Changing a minibinder one residue at a time

The target was a FAS1-like dehydratase domain-containing protein from Actinomycetota, possibly a single domain of it.

Target sequence: MNVIERWRSLVGERSQPVVNLVERGAVRKFAEAIGDPNPLYVDEEAAKKSRYAGLIAPPTFPRTFEYGRIEDMYWPDSGMIHGEHRVSYEHGPLKVGDEIHCYTEFKSYDEKESRGGLLGFIVLERFGEGSGGERLFTMSDTAIVTPTLRKTLGT

Starting minibinder: MLLVEIESDGDALTIRYRRLDGKAKNAEVVVEHNGVRYLAGFRELPDASDFFDPYMFFIRRLN

Modelled complex:
Amino acid sequence: MNVIERWRSLVGERSQPVVNLVERGAVRKFAEAIGDPNPLYVDEEAAKKSRYAGLIAPPTFPRTFEYGRIEDMYWPDSGMIHGEHRVSYEHGPLKVGDEIHCYTEFKSYDEKESRGGLLGFIVLERFGEGSGGERLFTMSDTAIVTPTLRKTLGT
Amino acid sequence: MLLVEIESDGDALTIRYRRLDGKAKNAEVVVEHNGVRYLAGFRELPDASDFFDPYMFFIRRLN
């Protein structure tokens, strides 16, 4: 089974979960690293008075989490290009103290014609669920496989 | 060049971003959403390596 066939077989597969805790100190360090002085990330008294009743995390904080790995998912060293990236929340921000069960999912593999040949498109999702199974956030990342790499991987 | 789109409705929020040249860079852009301006870009973080990108995407409100 070549790599392209293996990727197609992985569509819909999820990793084992990894539990991440939204820690106060980690949120503060992340906010400082991105230069965001929003008191909701760093000032407990201000955050308690907010509609969130406590400290929250910036929207891209989940990129600092650990996620499970999908077995047998080959990832090339080169020949991959960034496509679109997305982070989504349906029910407000993550809160300091949240325990989040995080997964990686191989969402799709598709191919499209281009001037330089056939392009591949991989979509991976990384997402987190609360203790009740509710979806807290979803990140989606598209990687583009160049025509040259796709030919090599499909042999 | 960095493209960023923000969608929000109540507690729902979606942020999309894409590099037009496909390369990781320290690009920054100002985007406006519902009258609020945001700075978006990338920061190199020592412990935040991602096999997609060694740089961490950020977005923060401007005041």

Every structure and outcome here reflects a computer prediction of the interface rather than a lab measurement.

The first mutant, Lys23→Asp, reversed the charge of a binder loop residue with no steady hold on the target. The predicted verdict was an equivalent binder. Aspartate found no partner either, so the starting design remained the reference, the best design so far and the basis for the next replacement.

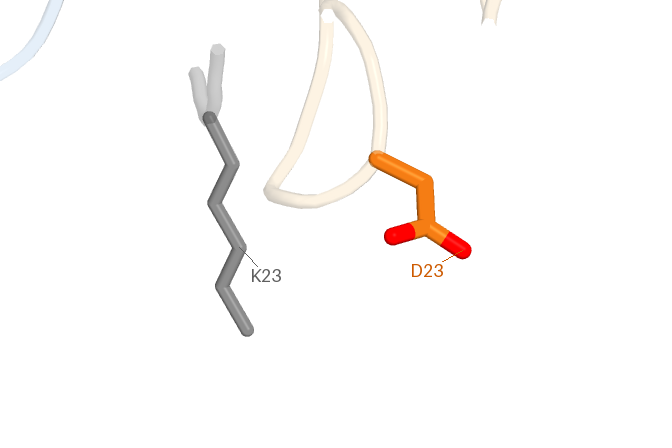
Lys23→Asp, with the old side chain overlaid in gray and the new one in orange; target residues, blue in these close-ups, are too distant to appear here. Each close-up shows one of several predicted models, with close polar atoms joined by dashes; the text goes by what most predictions agree on, which may be fewer bonds.

Leu45→His changed a loop residue that rested against the target's Phe30. It was expected to leave affinity intact and was not kept. Histidine lost that contact, while the binder's Arg19 gained a hydrogen bond to target His82. Leucine's hydrophobic contribution was apparently dispensable.

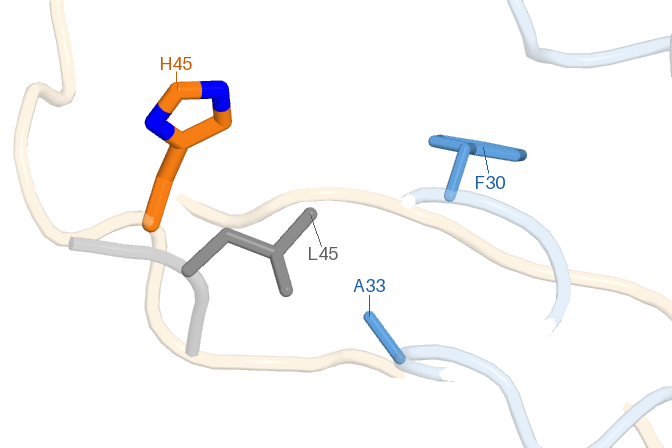
Leu45→His beside target Phe30 and Ala33.

Arg16→Leu fell in the binder's second strand, which paired with a target strand. The arginine lay against target Glu84 and Arg86, close to the latter's like charge. This replacement seemed highly unfavorable to predicted binding. The mutant could not be placed on the target with confidence, so any relief from repulsion apparently failed to make up for losing arginine.

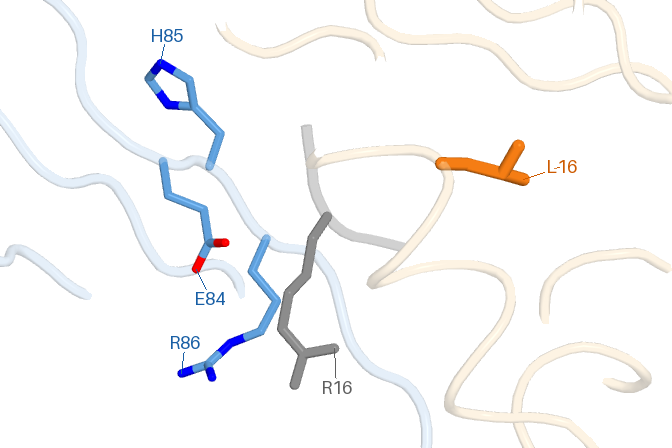
Arg16→Leu overlaid on the reference pose, near target Glu84, His85 and Arg86.

Arg16→Ala trimmed the same side chain, between target Glu84 and Arg86, to a methyl group. The computed verdict was a severely impaired binder, again without a reliable pose. With both a large and a small nonpolar residue rejected, arginine's reach or its charge near Glu84 probably mattered.

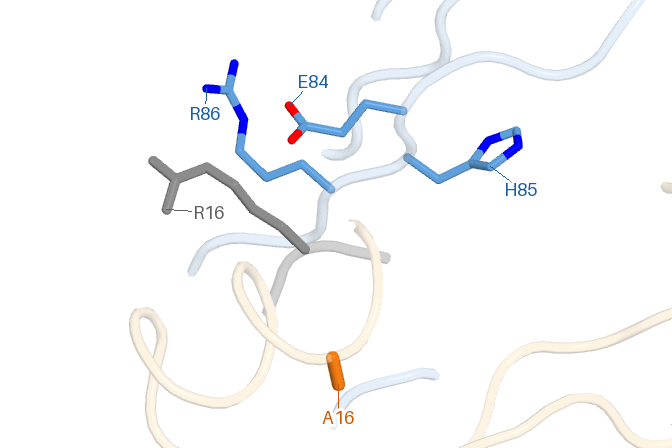
Arg16→Ala overlaid on the reference pose, near target Glu84, His85 and Arg86.

Phe58→Met, in the binder's fifth strand, replaced a ring that leaned on Ile34 of a target helix. It was expected to lower affinity and was dropped. Methionine still reached Ile34, so the contacts alone did not explain the loss. A rigid ring may have covered that hydrophobic spot better than a flexible chain.

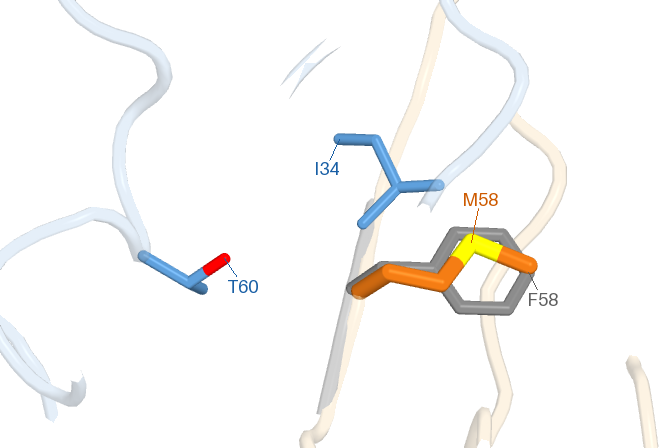
Phe58→Met near target Ile34 and Thr60.

Met56→Phe altered the same strand where it met target Phe30, Arg63 and Thr64. It seemed inconsequential for modelled binding and was set aside. The ring kept Phe30 and Arg63 and traded Thr64 for Ile34. Elsewhere, binder Phe51 reached target Arg126, and binder Arg19 hydrogen-bonded to His82. The site evidently had room for an aromatic group without rewarding it.

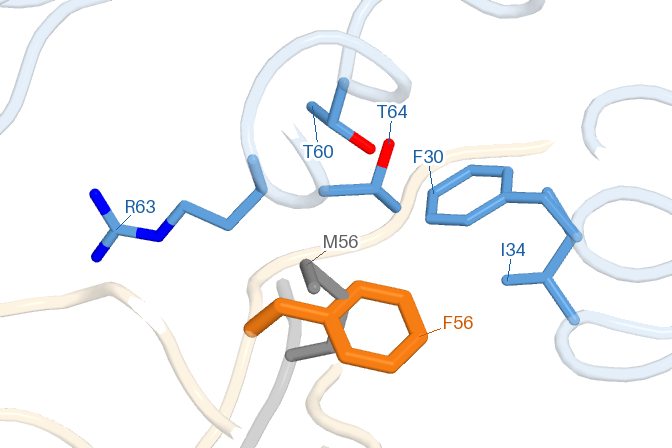
Met56→Phe among target Phe30, Ile34, Thr60, Arg63 and Thr64.

Phe51→Tyr added a hydroxyl to a loop residue that touched the target's Trp75. The prediction was an equivalent binder, so the reference stood. Tyrosine nestled against Met73, Trp75 and Leu124 and made a backbone hydrogen bond with Trp75, and the binder's Arg19 again bonded to His82. Burying a polar group among greasy ones may have offset the broader contact.

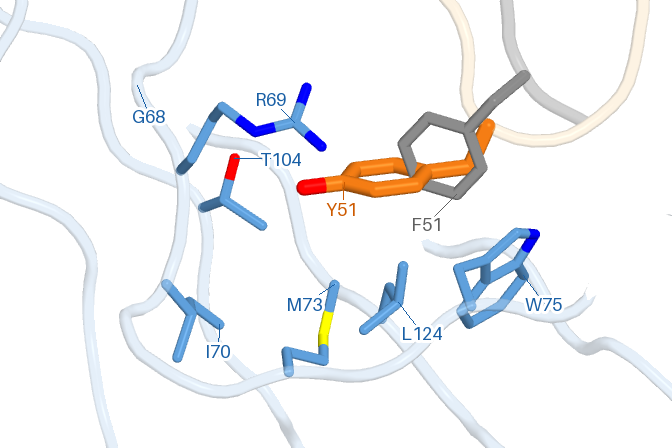
Phe51→Tyr with nearby target residues including Met73, Trp75 and Leu124.

Met56→Leu returned to the methionine lying against target Phe30, Arg63 and Thr64. It was expected to raise affinity and became the new reference. Leucine touched just the hydrophobic Phe30 and Ile34. Because phenylalanine had also reached Ile34 without benefit, leucine's compact, branched shape was the likelier advantage.

The surrounding interface shifted too. Binder Tyr17 settled against target Thr60, and binder Arg19 formed hydrogen bonds to the backbones of His82 and Gly83, extending the strand pairing. Binder Arg16 stopped packing against Arg86, and binder Arg60 lost its bond to the Gly35 backbone.

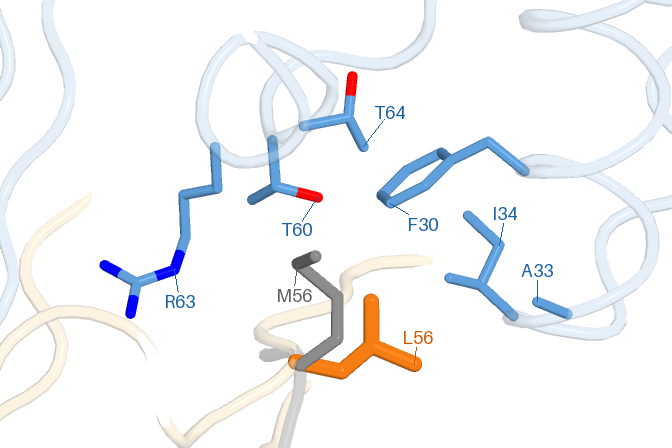
Met56→Leu among target Phe30, Ala33, Ile34, Thr60, Arg63 and Thr64.

Phe51→Ile revisited the loop, whose phenylalanine had no persistent target contact in the new reference. It seemed to make no difference to predicted binding and was not adopted. Residue 51 gained a backbone hydrogen bond with target Trp75, and binder Arg16 no longer sat close to Arg86. The loop appeared adaptable enough to manage without this ring.

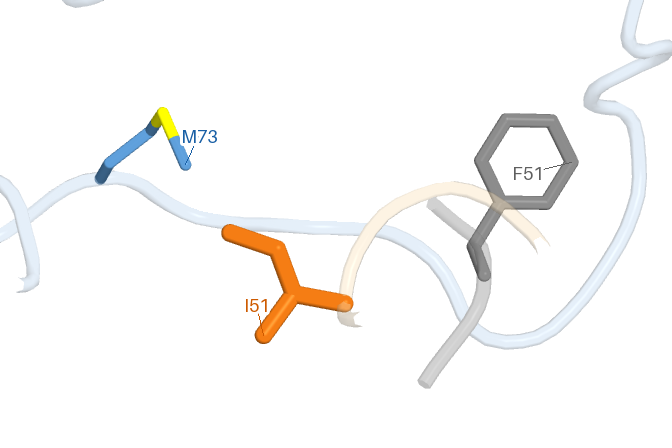
Phe51→Ile near target Met73, with the earlier binder overlaid on the new pose.

Thr14→Gly removed a second-strand side chain that lay on target Arg86 and hydrogen-bonded to Ser88. The computed verdict was an equivalent binder, leaving the reference unchanged. Glycine only grazed Val87 and Ser88, while binder Arg16 regained its packing on Arg86. Binder Asp11 lost packing on Gly92, and binder Asp53 neared the like-charged Asp141. The backbone pairing on either side probably mattered more than threonine did.

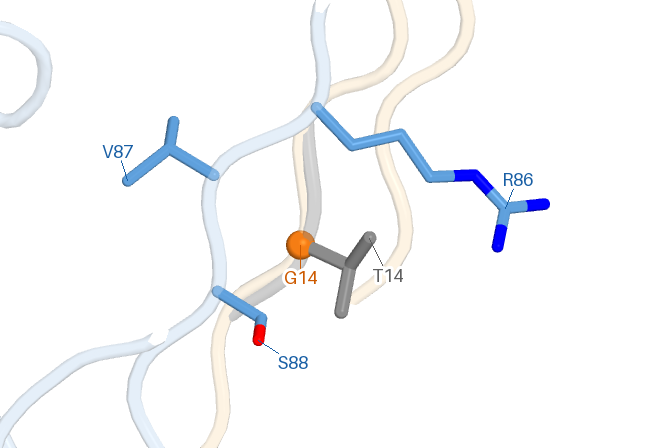
Thr14→Gly opposite target Arg86, Val87 and Ser88.

Tyr17→Phe took the hydroxyl from a residue that rested on target Thr60 and His85 and paired with the His85 backbone. Affinity was expected to hold, and tyrosine stayed. Phenylalanine preserved these interactions, suggesting that the hydroxyl added little. Binder Arg18 also gained a salt bridge to Glu84, while binder Asp53 again approached Asp141.

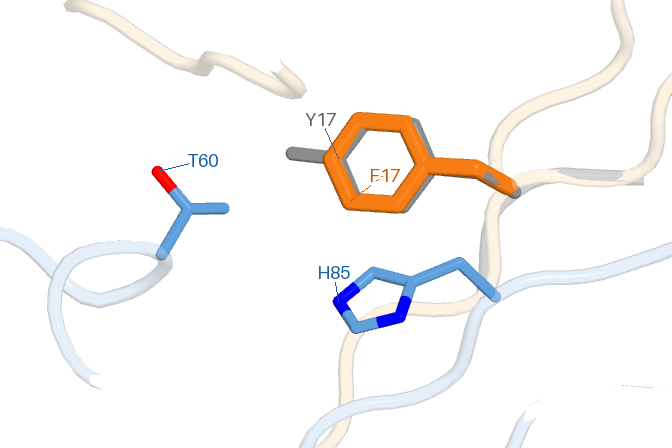
Tyr17→Phe against target Thr60 and His85.

Pro54→Ser changed a loop residue just before the fifth strand that had no lasting contact with the target. It seemed favorable to predicted binding and was carried forward with Leu56 as the reference. Serine made no steady contact either. The binder even lost Leu13's packing on Pro59, Arg16's salt bridge to Glu84 and Tyr55's backbone bond with Arg63, so the contacts did not account for the gain. Releasing proline's backbone constraint may have let the loop settle more comfortably.

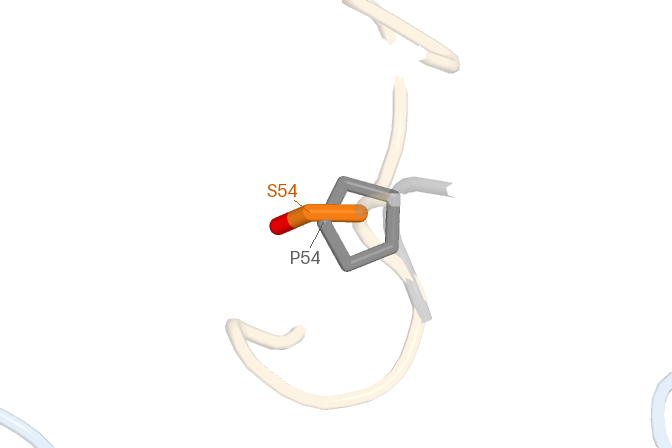
Pro54→Ser, with no target residue near enough to show.

Arg18→Lys kept the positive charge of a second-strand residue lying against target Glu84. The modelled verdict was an equivalent binder, and it was not retained. Lysine occupied the same spot, and binder Arg16 recovered its salt bridge to Glu84. Either long, basic side chain apparently suited this acidic neighbor.

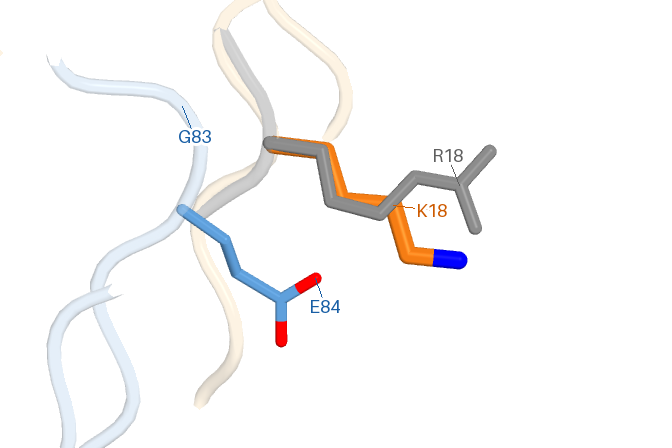
Arg18→Lys beside target Gly83 and Glu84.

Arg60→Lys replaced a fifth-strand residue that hydrogen-bonded to the target's Ile34 backbone and lay over Gly35 and Asp36. It was expected to preserve affinity, and the reference held. Lysine stayed against Asp36 and bonded to the Gly35 backbone instead. This helix end probably offered alternative carbonyl partners for a positive group.

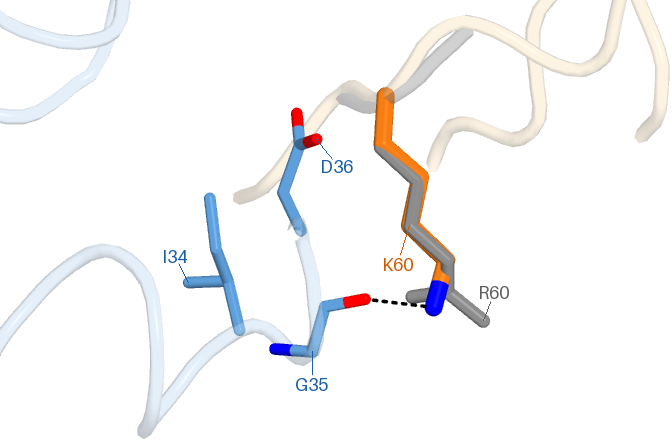
Arg60→Lys near target Ile34, Gly35 and Asp36.

Asp50→Tyr put a ring in place of a loop carboxylate that hydrogen-bonded to target Trp75. It seemed neutral for computed binding and was left behind. Tyrosine packed against Arg69 and Trp75, while binder Phe51 lost its hold on Trp75. Backbone bonding with target Arg63 passed from binder Asp53 to Phe52 and Tyr55, and binder Leu13 regained Pro59. The loop appeared to exchange one set of contacts for another of similar worth.

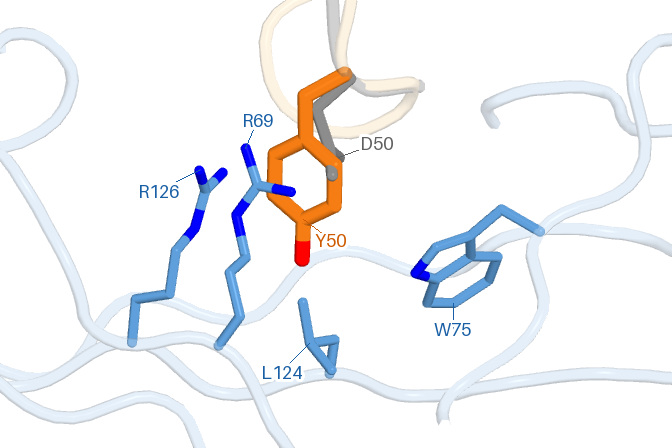
Asp50→Tyr among target Arg69, Trp75, Leu124 and Arg126.

Ser49→Asp introduced a negative charge at a loop position with no regular target partner. The predicted verdict was an equivalent binder, so serine remained. Aspartate likewise made no steady contact, which probably explained the indifference.

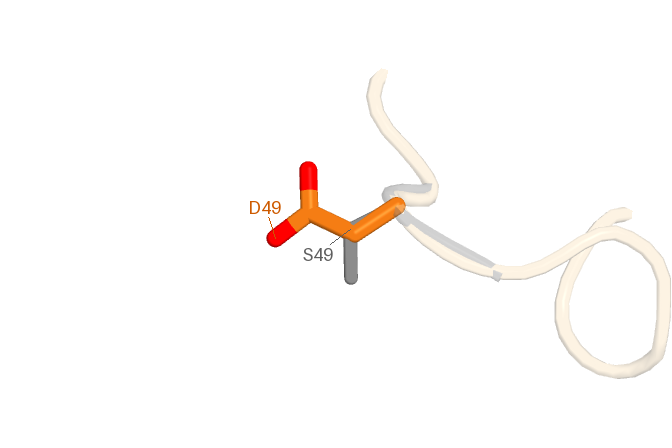
Ser49→Asp, with no target residue close enough to draw.

Ile15→Met changed a second-strand residue that touched target Pro59 and paired with the Val87 backbone. It was expected to leave affinity unchanged and was not kept. Methionine retained both interactions and added packing on Val87, while binder Arg16 slipped off Glu84. Either hydrophobic side chain apparently served.

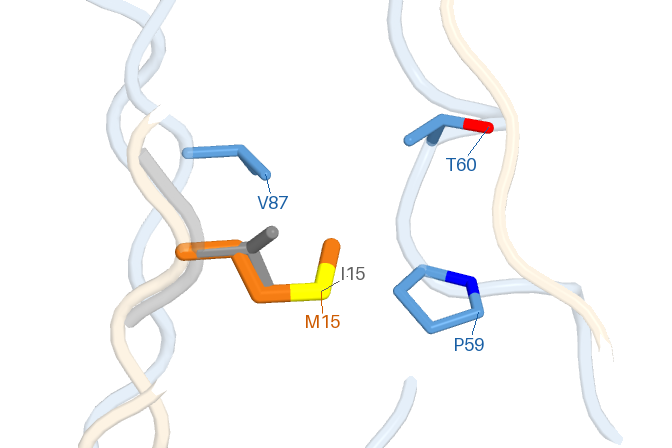
Ile15→Met near target Pro59, Thr60 and Val87.

The best design overall was therefore Met56→Leu + Pro54→Ser. It had a confidently modelled interface and was predicted to be a far better binder than the start.

Final minibinder: MLLVEIESDGDALTIRYRRLDGKAKNAEVVVEHNGVRYLAGFRELPDASDFFDSYLFFIRRLN

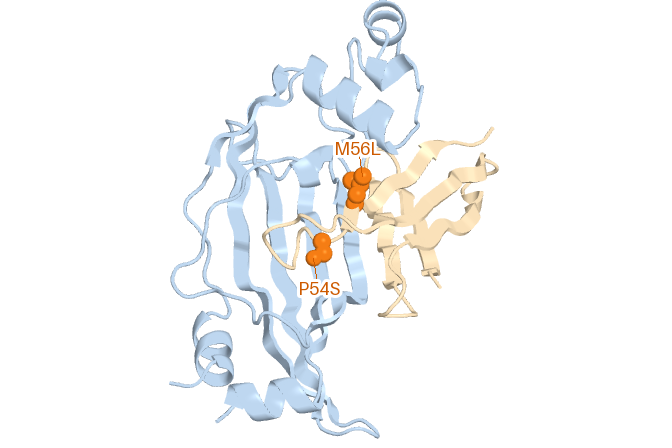
The final complex, with the target pale blue, the binder pale orange and the changed side chains, Ser54 and Leu56, as orange spheres.

For this target, the predictions favored a binder that paired its backbone, from Asp11 to Arg19, with the target's Gly83 to Gly92 stretch, with Asp11 also forming a salt bridge to target Arg51. Along the binder's strand, they supported arginine at 16, a hydrophobic residue at 15, an aromatic ring at 17 and either arginine or lysine at 18.

Against the target's Phe30 and Ile34, they favored leucine at binder position 56 and phenylalanine at 58, with a basic residue at 60 near Asp36. The binder's loop, whose Phe51 and Phe52 covered the surface around target Trp75 and Ala143, tolerated changes at 49 to 51 and did better with serine than proline at 54. The predictions argued most strongly against leucine or alanine at 16, and also against methionine at 58, while extra contacts alone were no guarantee of improvement.